A phenylalanine on a helix, with proline-rich and acidic loops nearby, marks the site on this target, a 2'-5' RNA ligase family protein from Nocardioidaceae. The binder is a nanobody. All structures and outcomes here come from computer prediction, and none has been measured in an experiment.

Target sequence: MPHSLVMIPVPELDGVVGTALRRRSPGLVPADPGVPAHITLLGPFMSMDSLTEGVLDELGAFFADVTPFTFTLTGVHQFPGGGIYLAPEPAQPFRRLTLALFDRFPEHPPYGGAFDDVVPHLSLPLPDGGNDWSLPADLGVRLPLRVHAREASLYWSEEGASRTLATFPFGTTAA

Starting nanobody: DVQLVESGGGLVQPGGSLRLSCAASESTFLRGPMAWYRQGPGEQRELVAVIASSGRTFYADSVKGRFTISRDNAKNMVYLLMSNLRPEDTAVYYCNRFAQNPWGQGTQVTVSS

Predicted starting complex, target first:
Amino acid sequence: MPHSLVMIPVPELDGVVGTALRRRSPGLVPADPGVPAHITLLGPFMSMDSLTEGVLDELGAFFADVTPFTFTLTGVHQFPGGGIYLAPEPAQPFRRLTLALFDRFPEHPPYGGAFDDVVPHLSLPLPDGGNDWSLPADLGVRLPLRVHAREASLYWSEEGASRTLATFPFGTTAA
Amino acid sequence: DVQLVESGGGLVQPGGSLRLSCAASESTFLRGPMAWYRQGPGEQRELVAVIASSGRTFYADSVKGRFTISRDNAKNMVYLLMSNLRPEDTAVYYCNRFAQNPWGQGTQVTVSS
Repeated sequence: MPHSLVMIPVPELDGVVGTALRRRSPGLVPADPGVPAHITLLGPFMSMDSLTEGVLDELGAFFADVTPFTFTLTGVHQFPGGGIYLAPEPAQPFRRLTLALFDRFPEHPPYGGAFDDVVPHLSLPLPDGGNDWSLPADLGVRLPLRVHAREASLYWSEEGASRTLATFPFGTTAA
Repeated sequence: DVQLVESGGGLVQPGGSLRLSCAASESTFLRGPMAWYRQGPGEQRELVAVIASSGRTFYADSVKGRFTISRDNAKNMVYLLMSNLRPEDTAVYYCNRFAQNPWGQGTQVTVSS
């Protein structure tokens, strides 16, 4: 089902994630340069028809009150279901933002309500077949990666039509 | 860290009503969204209702129109008023701040004739 996501982009890793996704799903791109590297704050979020100018203004106001912060991606982890990811440290700023967004938009529980835990992460797509994947060599030399989070994005997720819909800068003063 | 204590469950006939209560040990715990979950025998825990700090609510389709979530921040309480209960509502009910705290013991609701 197509849907939107509220996320923190990590453009430093766009190339790595894009390359891994193309290896896994070779027919998905060229019209979509690959899903950008990101950490999801809230998703699934609204359908396209529900994303009004008022919602965009509300998100803008929400993120204008967020103070930029720094986090580090240090190592590769795996969920019990096999998904590979990088975990931000500290995780708490992401958990706080997810819960604050959920408090603002209670119709959109994290993970659609399918889980009772929030685990902030940057997903690394596995290759098709699952048994023949490897991490790009340039990921290892990039870690630990220090990231300065200064904005959030509203992203539209749809096969063949995925795109960033809006970007929301964080505030420059202490809230 | 913060303890959540669920209460108000029991045995009720189909069509009956129950009011569940969730007490928190600290007032600052209820500044964010609160939710009720339930877990039936052999089932995964599922989200039932959400109440934002603003008072805005969300309900799972299976309970919409029958359940009402509310909160009293002055008393550190969250409630779930369950009306027109059905056998499929039989479950242990939990309140939680969406995976930010250990689960409590829950309160058993049994709906049978």

Numbering runs sequentially along each chain, not by an antibody scheme. Every change is to the nanobody, and each candidate is compared with the running best, initially the starting design.

## Candidate 1: P33Y

Q: What does P33Y do in CDR1?

A: The modelled interface deteriorates. The binder's proline rests against target F102 and D103, whereas the tyrosine version has no reliable placement on the target. The larger ring may not fit so close to the helix.

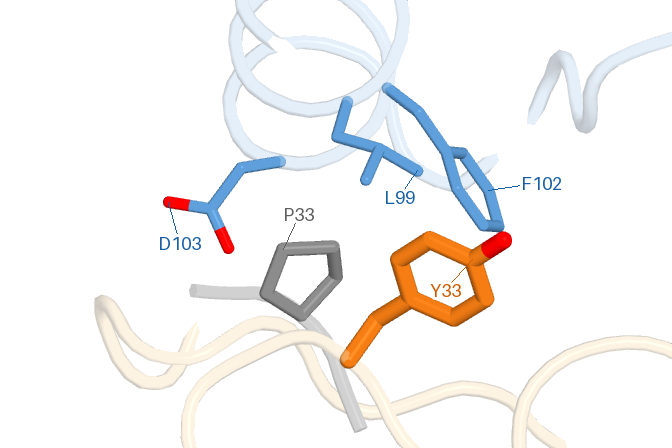
P33Y beside target L99, F102 and D103, with the old side chain gray, the new one orange and target residues blue. Throughout, dashed lines are the polar contacts of just the one model drawn; the description keeps to bonds found in a majority of the models.

## Candidate 2: N101R

Q: How does N101R fare in CDR3?

A: The modelled interaction gets stronger. The asparagine makes no lasting contact, but arginine forms salt bridges with target D116 and D117 and a hydrogen bond to the D116 backbone. Its length and positive charge appear to suit this acidic loop. N101R is carried forward.

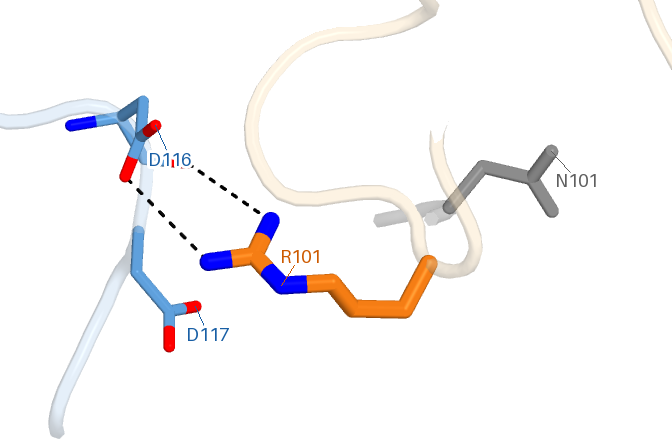
N101R with target D116 and D117.

## Candidate 3: A52R and F58K

Q: What follows from A52R and F58K together in CDR2?

A: The pair is predicted to be very damaging. The alanine sits against target D103 and P106, and the phenylalanine covers P106, E107 and P109. With long, charged side chains at both positions, the complex cannot be modelled with confidence. Either change, or both, could be responsible.

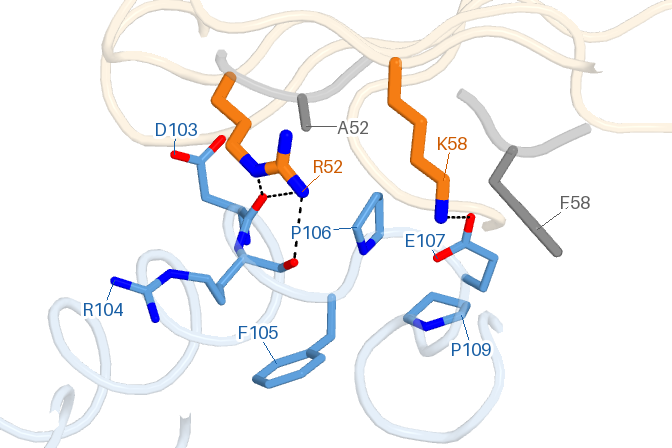
A52R and F58K with target D103, R104, F105, P106, E107 and P109.

## Candidate 4: F58R

Q: What about F58R alone?

A: The modelled interface deteriorates sharply, and no dependable binding position emerges. Although target E107 offers a negative charge, arginine probably cannot replace an aromatic ring lying against target P106 and P109.

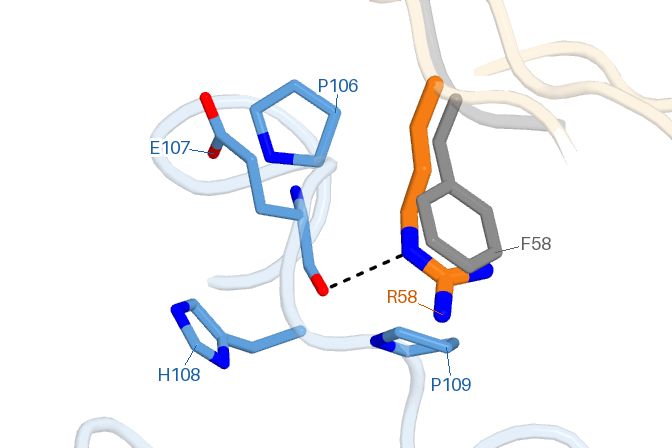
F58R with target P106, E107, H108 and P109.

## Candidate 5: F58W

Q: What does F58W do at the same position?

A: The modelled interaction gets much stronger. Tryptophan lies against target E107 and P109, giving up the phenylalanine's contact with P106. Binder L47 also leaves target P109, and binder F98 leaves target V118. These losses do not explain the gain, though the broader ring may fit the loop more closely. F58W joins the running best.

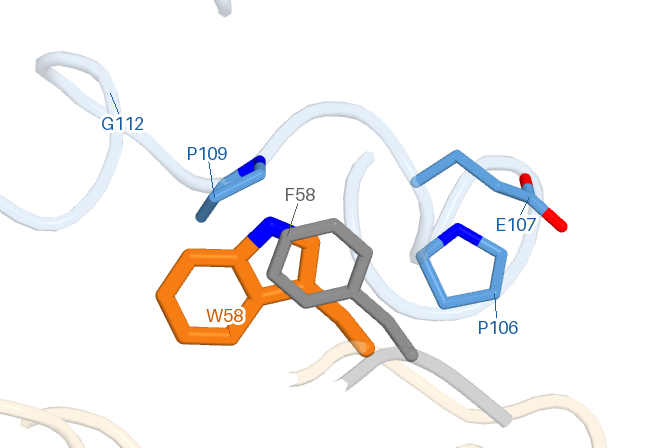
F58W with target P106, E107, P109 and G112.

## Candidate 6: Q100D

Q: How does Q100D affect CDR3?

A: It is predicted to be highly damaging. In this background neither glutamine nor aspartate holds a steady target contact, but neighbouring binder R101 loses its salt bridge to target D116. The effect may therefore be indirect, through the shape or charge of the loop.

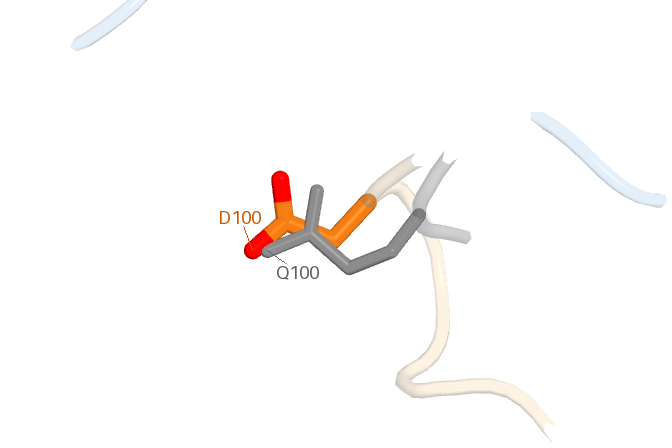
Q100D, with no target residue near enough to be drawn.

## Candidate 7: F98Y

Q: What comes of F98Y in CDR3?

A: The modelled interaction gets much weaker. Tyrosine keeps the phenylalanine's contacts with target L99, F102 and P110, reaches V118 and hydrogen-bonds to the P110 backbone. Binder L47 also regains target P109. The contacts leave the result unexplained, though burying a hydroxyl in a greasy patch may carry a cost.

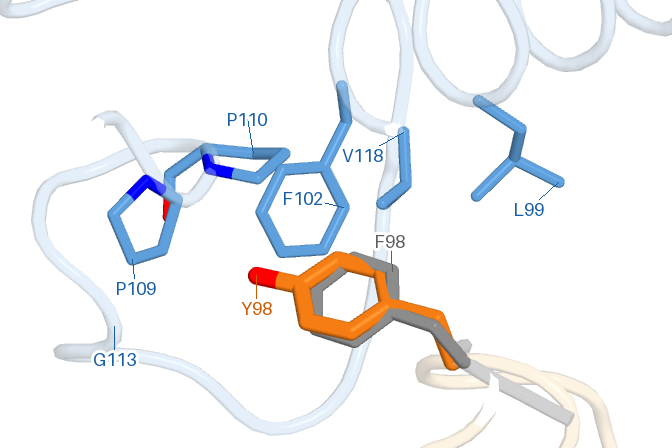
F98Y with target L99, F102, P109, P110, G113 and V118.

## Candidate 8: F98R

Q: And F98R?

A: The modelled interface deteriorates severely. Phenylalanine nestles among target L99, F102 and P110, while the arginine version finds no convincing position. A charge is probably hard to accommodate among these nonpolar residues.

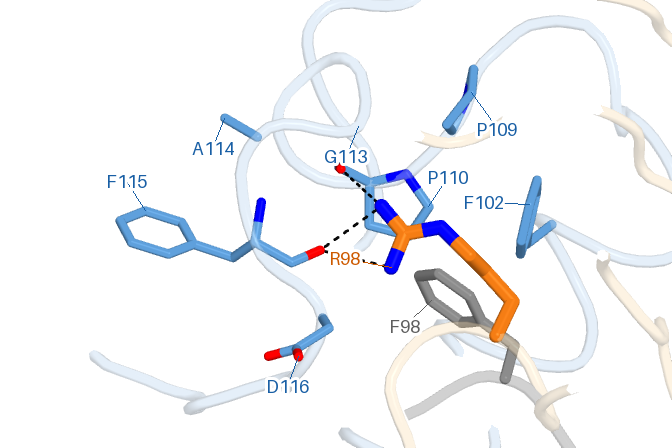
F98R with target F102, P109, P110, G113, A114, F115 and D116.

## Candidate 9: R56K and R101K

Q: What happens with R56K in CDR2 and R101K in CDR3?

A: Together they make the modelled interaction far weaker. Binder K56 still touches target P106 but loses the E107 salt bridge and the hydrogen bond to the R104 backbone. Binder K101 only grazes target D117, without the arginine's bonds. Binder L47 gains contact with target P109 and G113. Lysine keeps the charge but seems to lack the reach and bonding geometry needed, although the two changes cannot be weighed separately.

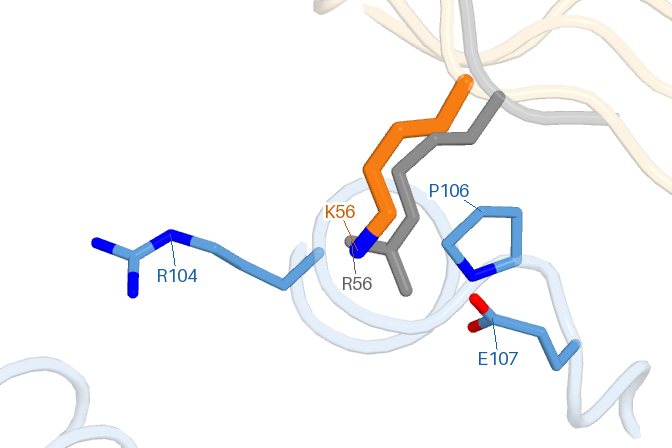
R56K with target R104, P106 and E107.

## Candidate 10: A52P

Q: How does A52P fare in CDR2?

A: A large deterioration is predicted. Alanine tucks against target D103 and P106, but with proline the binder cannot be placed reliably. Proline restricts the backbone and may distort the turn that presents binder S53 to target D103.

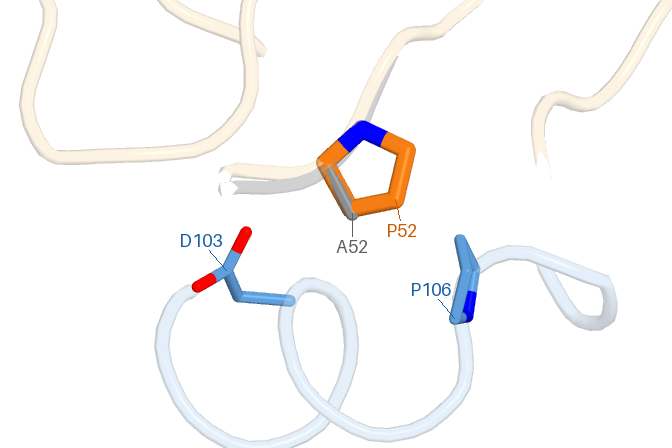
A52P, laid onto the earlier design's pose, with target D103 and P106.

## Candidate 11: F98L

Q: What is the effect of F98L in CDR3?

A: The modelled interface deteriorates markedly. Leucine still meets target L99, F102 and P110 and adds V118. Binder P33, R45 and L47 gain packing against target L99, D116 and P109 respectively, but binder R101 loses its D116 salt bridge. Being nonpolar is apparently not enough, and the flat ring's shape may matter.

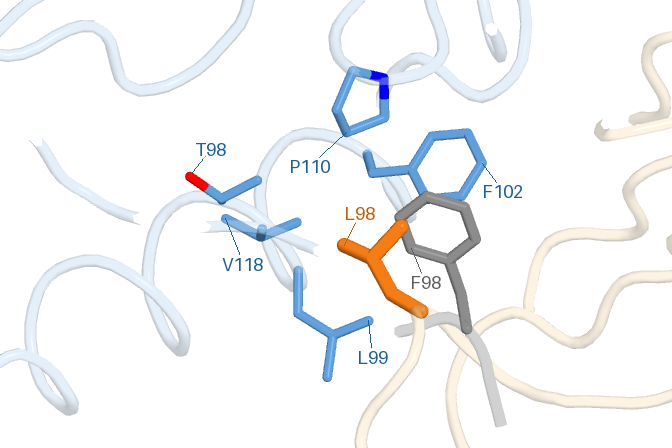
F98L with target T98, L99, F102, P110 and V118.

## Candidate 12: S53T and Q100D

Q: What results from S53T in CDR2 combined with Q100D in CDR3?

A: The combination is predicted to be advantageous. Threonine keeps serine's backbone and side-chain hydrogen bonds to target D103 and also packs against it, plausibly through the added methyl group. Binder position 100 still has no steady partner. Since Q100D alone was damaging, threonine is the likelier source of the gain, but it is never tried by itself. Both changes are carried forward.

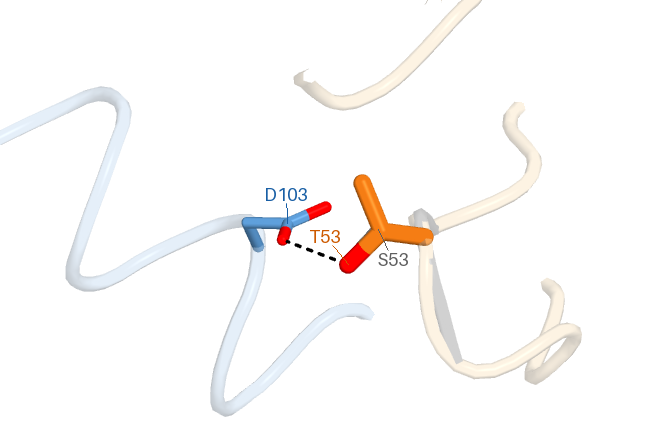
S53T with target D103.

## Candidate 13: F98Y

Q: What does F98Y do in this new background?

A: Again the modelled interaction gets much weaker. Tyrosine retains the contacts with target L99, F102 and P110 and adds the hydrogen bond to the P110 backbone. An extra hydrogen bond need not improve a design, perhaps because the hydroxyl must shed water to form it.

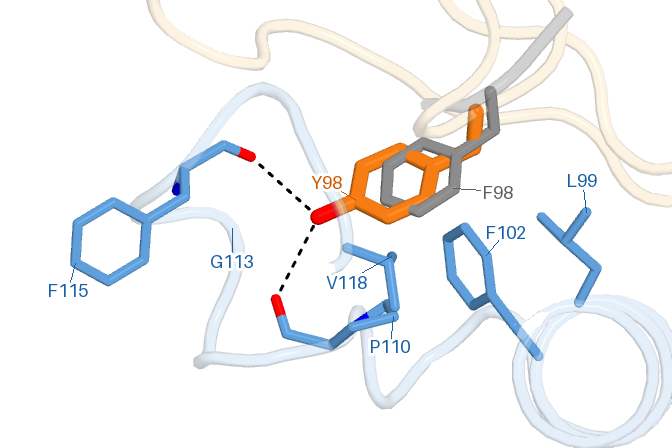
F98Y with target L99, F102, P110, G113, F115 and V118.

## Candidate 14: T53D and R56Y

Q: How do T53D and R56Y fare together in CDR2?

A: They are predicted to be severely damaging. The threonine bonds to target D103 and the arginine engages R104, P106 and E107, but the new pair yields no trustworthy complex. Aspartate may repel D103, and tyrosine cannot form the E107 salt bridge. Neither effect is isolated here.

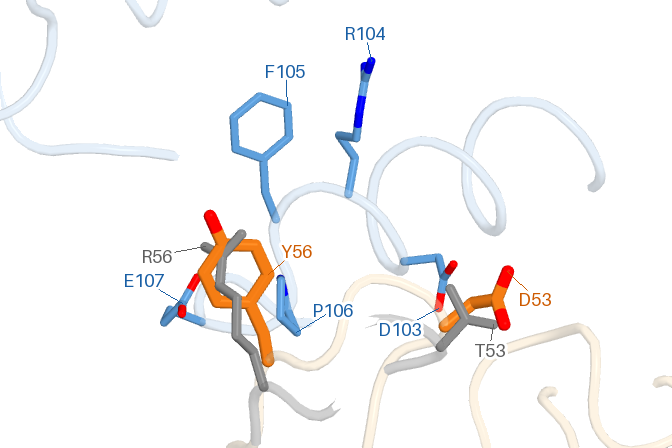
R56Y and T53D, laid onto the earlier design's pose, with target D103, R104, F105, P106 and E107.

## Candidate 15: F98D

Q: What does F98D do in CDR3?

A: The modelled interface deteriorates greatly, leaving the binder's placement uncertain. Aspartate is short and charged, so it probably cannot fill the nonpolar space that phenylalanine occupies among target L99, F102 and P110.

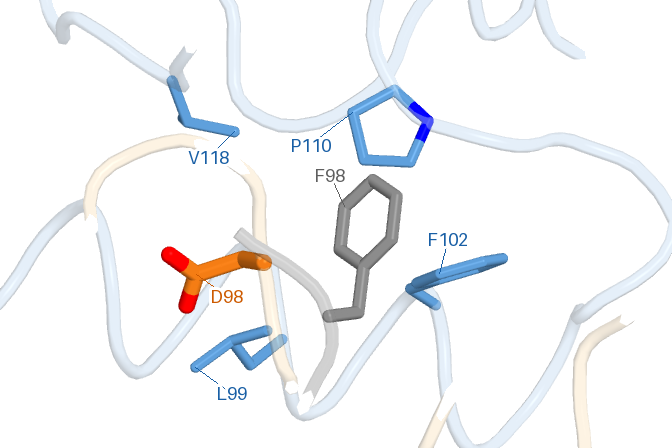
F98D with target L99, F102, P110 and V118.

## Candidate 16: R101D

Q: What follows from reversing a CDR3 charge with R101D?

A: The modelled interaction becomes far weaker. All of the arginine's contacts with target D116 and D117 disappear, as expected when acid faces acid. Binder D100 gains a salt bridge to target R95, and binder L47 and F98 regain target P109 and V118 respectively, but these do not compensate.

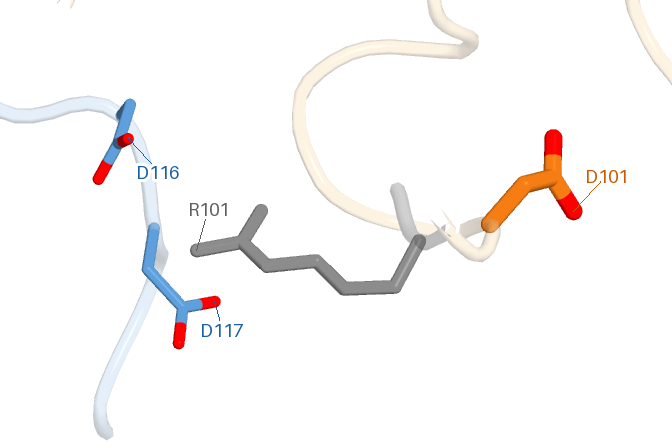
R101D with target D116 and D117.

## Candidate 17: R56L

Q: How does R56L fare in CDR2?

A: It is predicted to be very damaging. Leucine keeps the packing against target P106 but loses the E107 salt bridge and the hydrogen bond to the R104 backbone. This single change suggests that the arginine's polar tip accounts for much of its value.

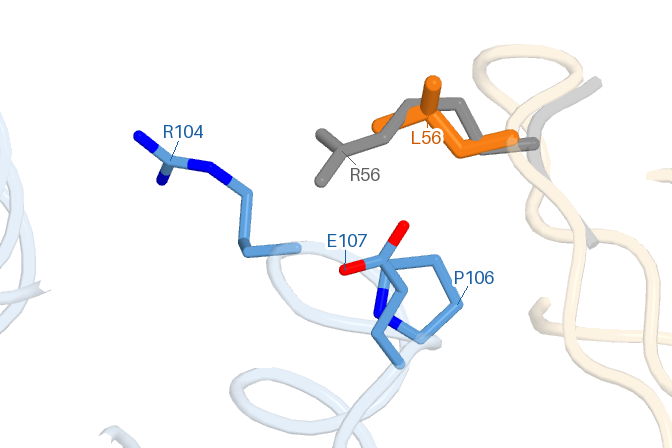
R56L with target R104, P106 and E107.

## Candidate 18: G32I

Q: What does G32I do in CDR1?

A: The modelled interface deteriorates substantially. Glycine just brushes target D103, and isoleucine finds no steady partner. Binder P33 also loses target F102, and binder R101 loses its hydrogen bond to the D116 backbone. The branched side chain may reshape CDR1 and shift the binder.

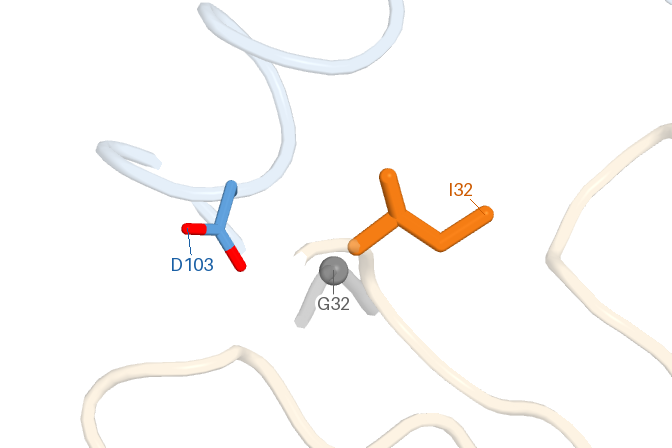
G32I with target D103.

## The overall best

Candidate 12 is the best design, carrying S53T, F58W, Q100D and N101R. Its interface is modelled with confidence and is predicted to be much better than the starting one.

Final nanobody: DVQLVESGGGLVQPGGSLRLSCAASESTFLRGPMAWYRQGPGEQRELVAVIATSGRTWYADSVKGRFTISRDNAKNMVYLLMSNLRPEDTAVYYCNRFADRPWGQGTQVTVSS

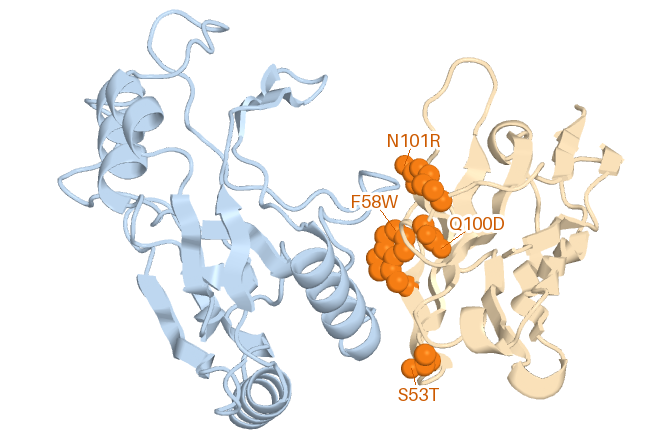
The whole final complex, with the target pale blue, the binder pale orange and side chains that differ from the start as orange spheres.

## What this target wants

The predictions favor aromatic rings against the target's nonpolar surfaces. Binder position 98 does best with phenylalanine among target L99, F102 and P110, ahead of tyrosine, leucine, arginine and aspartate. Position 58 does best with tryptophan against target E107 and P109.

They also favor arginines at the acidic edges: binder R56 for target E107 and the R104 backbone, and binder R101 for target D116 and D117. Framework residues Y37, R45 and W103 of the binder also meet target D116.

Near target F102 and D103, the favored binder residues are compact: G32, P33, V50, A52 and the hydrogen-bonding T53. The case for T53 rests on its pairing with D100, which has no steady contact of its own.

The predictions argue against bulk at binder positions 32 and 33, proline at 52, charge at 58 or 98, and replacing the arginines at 56 and 101, even both with lysine. Additional contacts alone do not ensure a better modelled interface.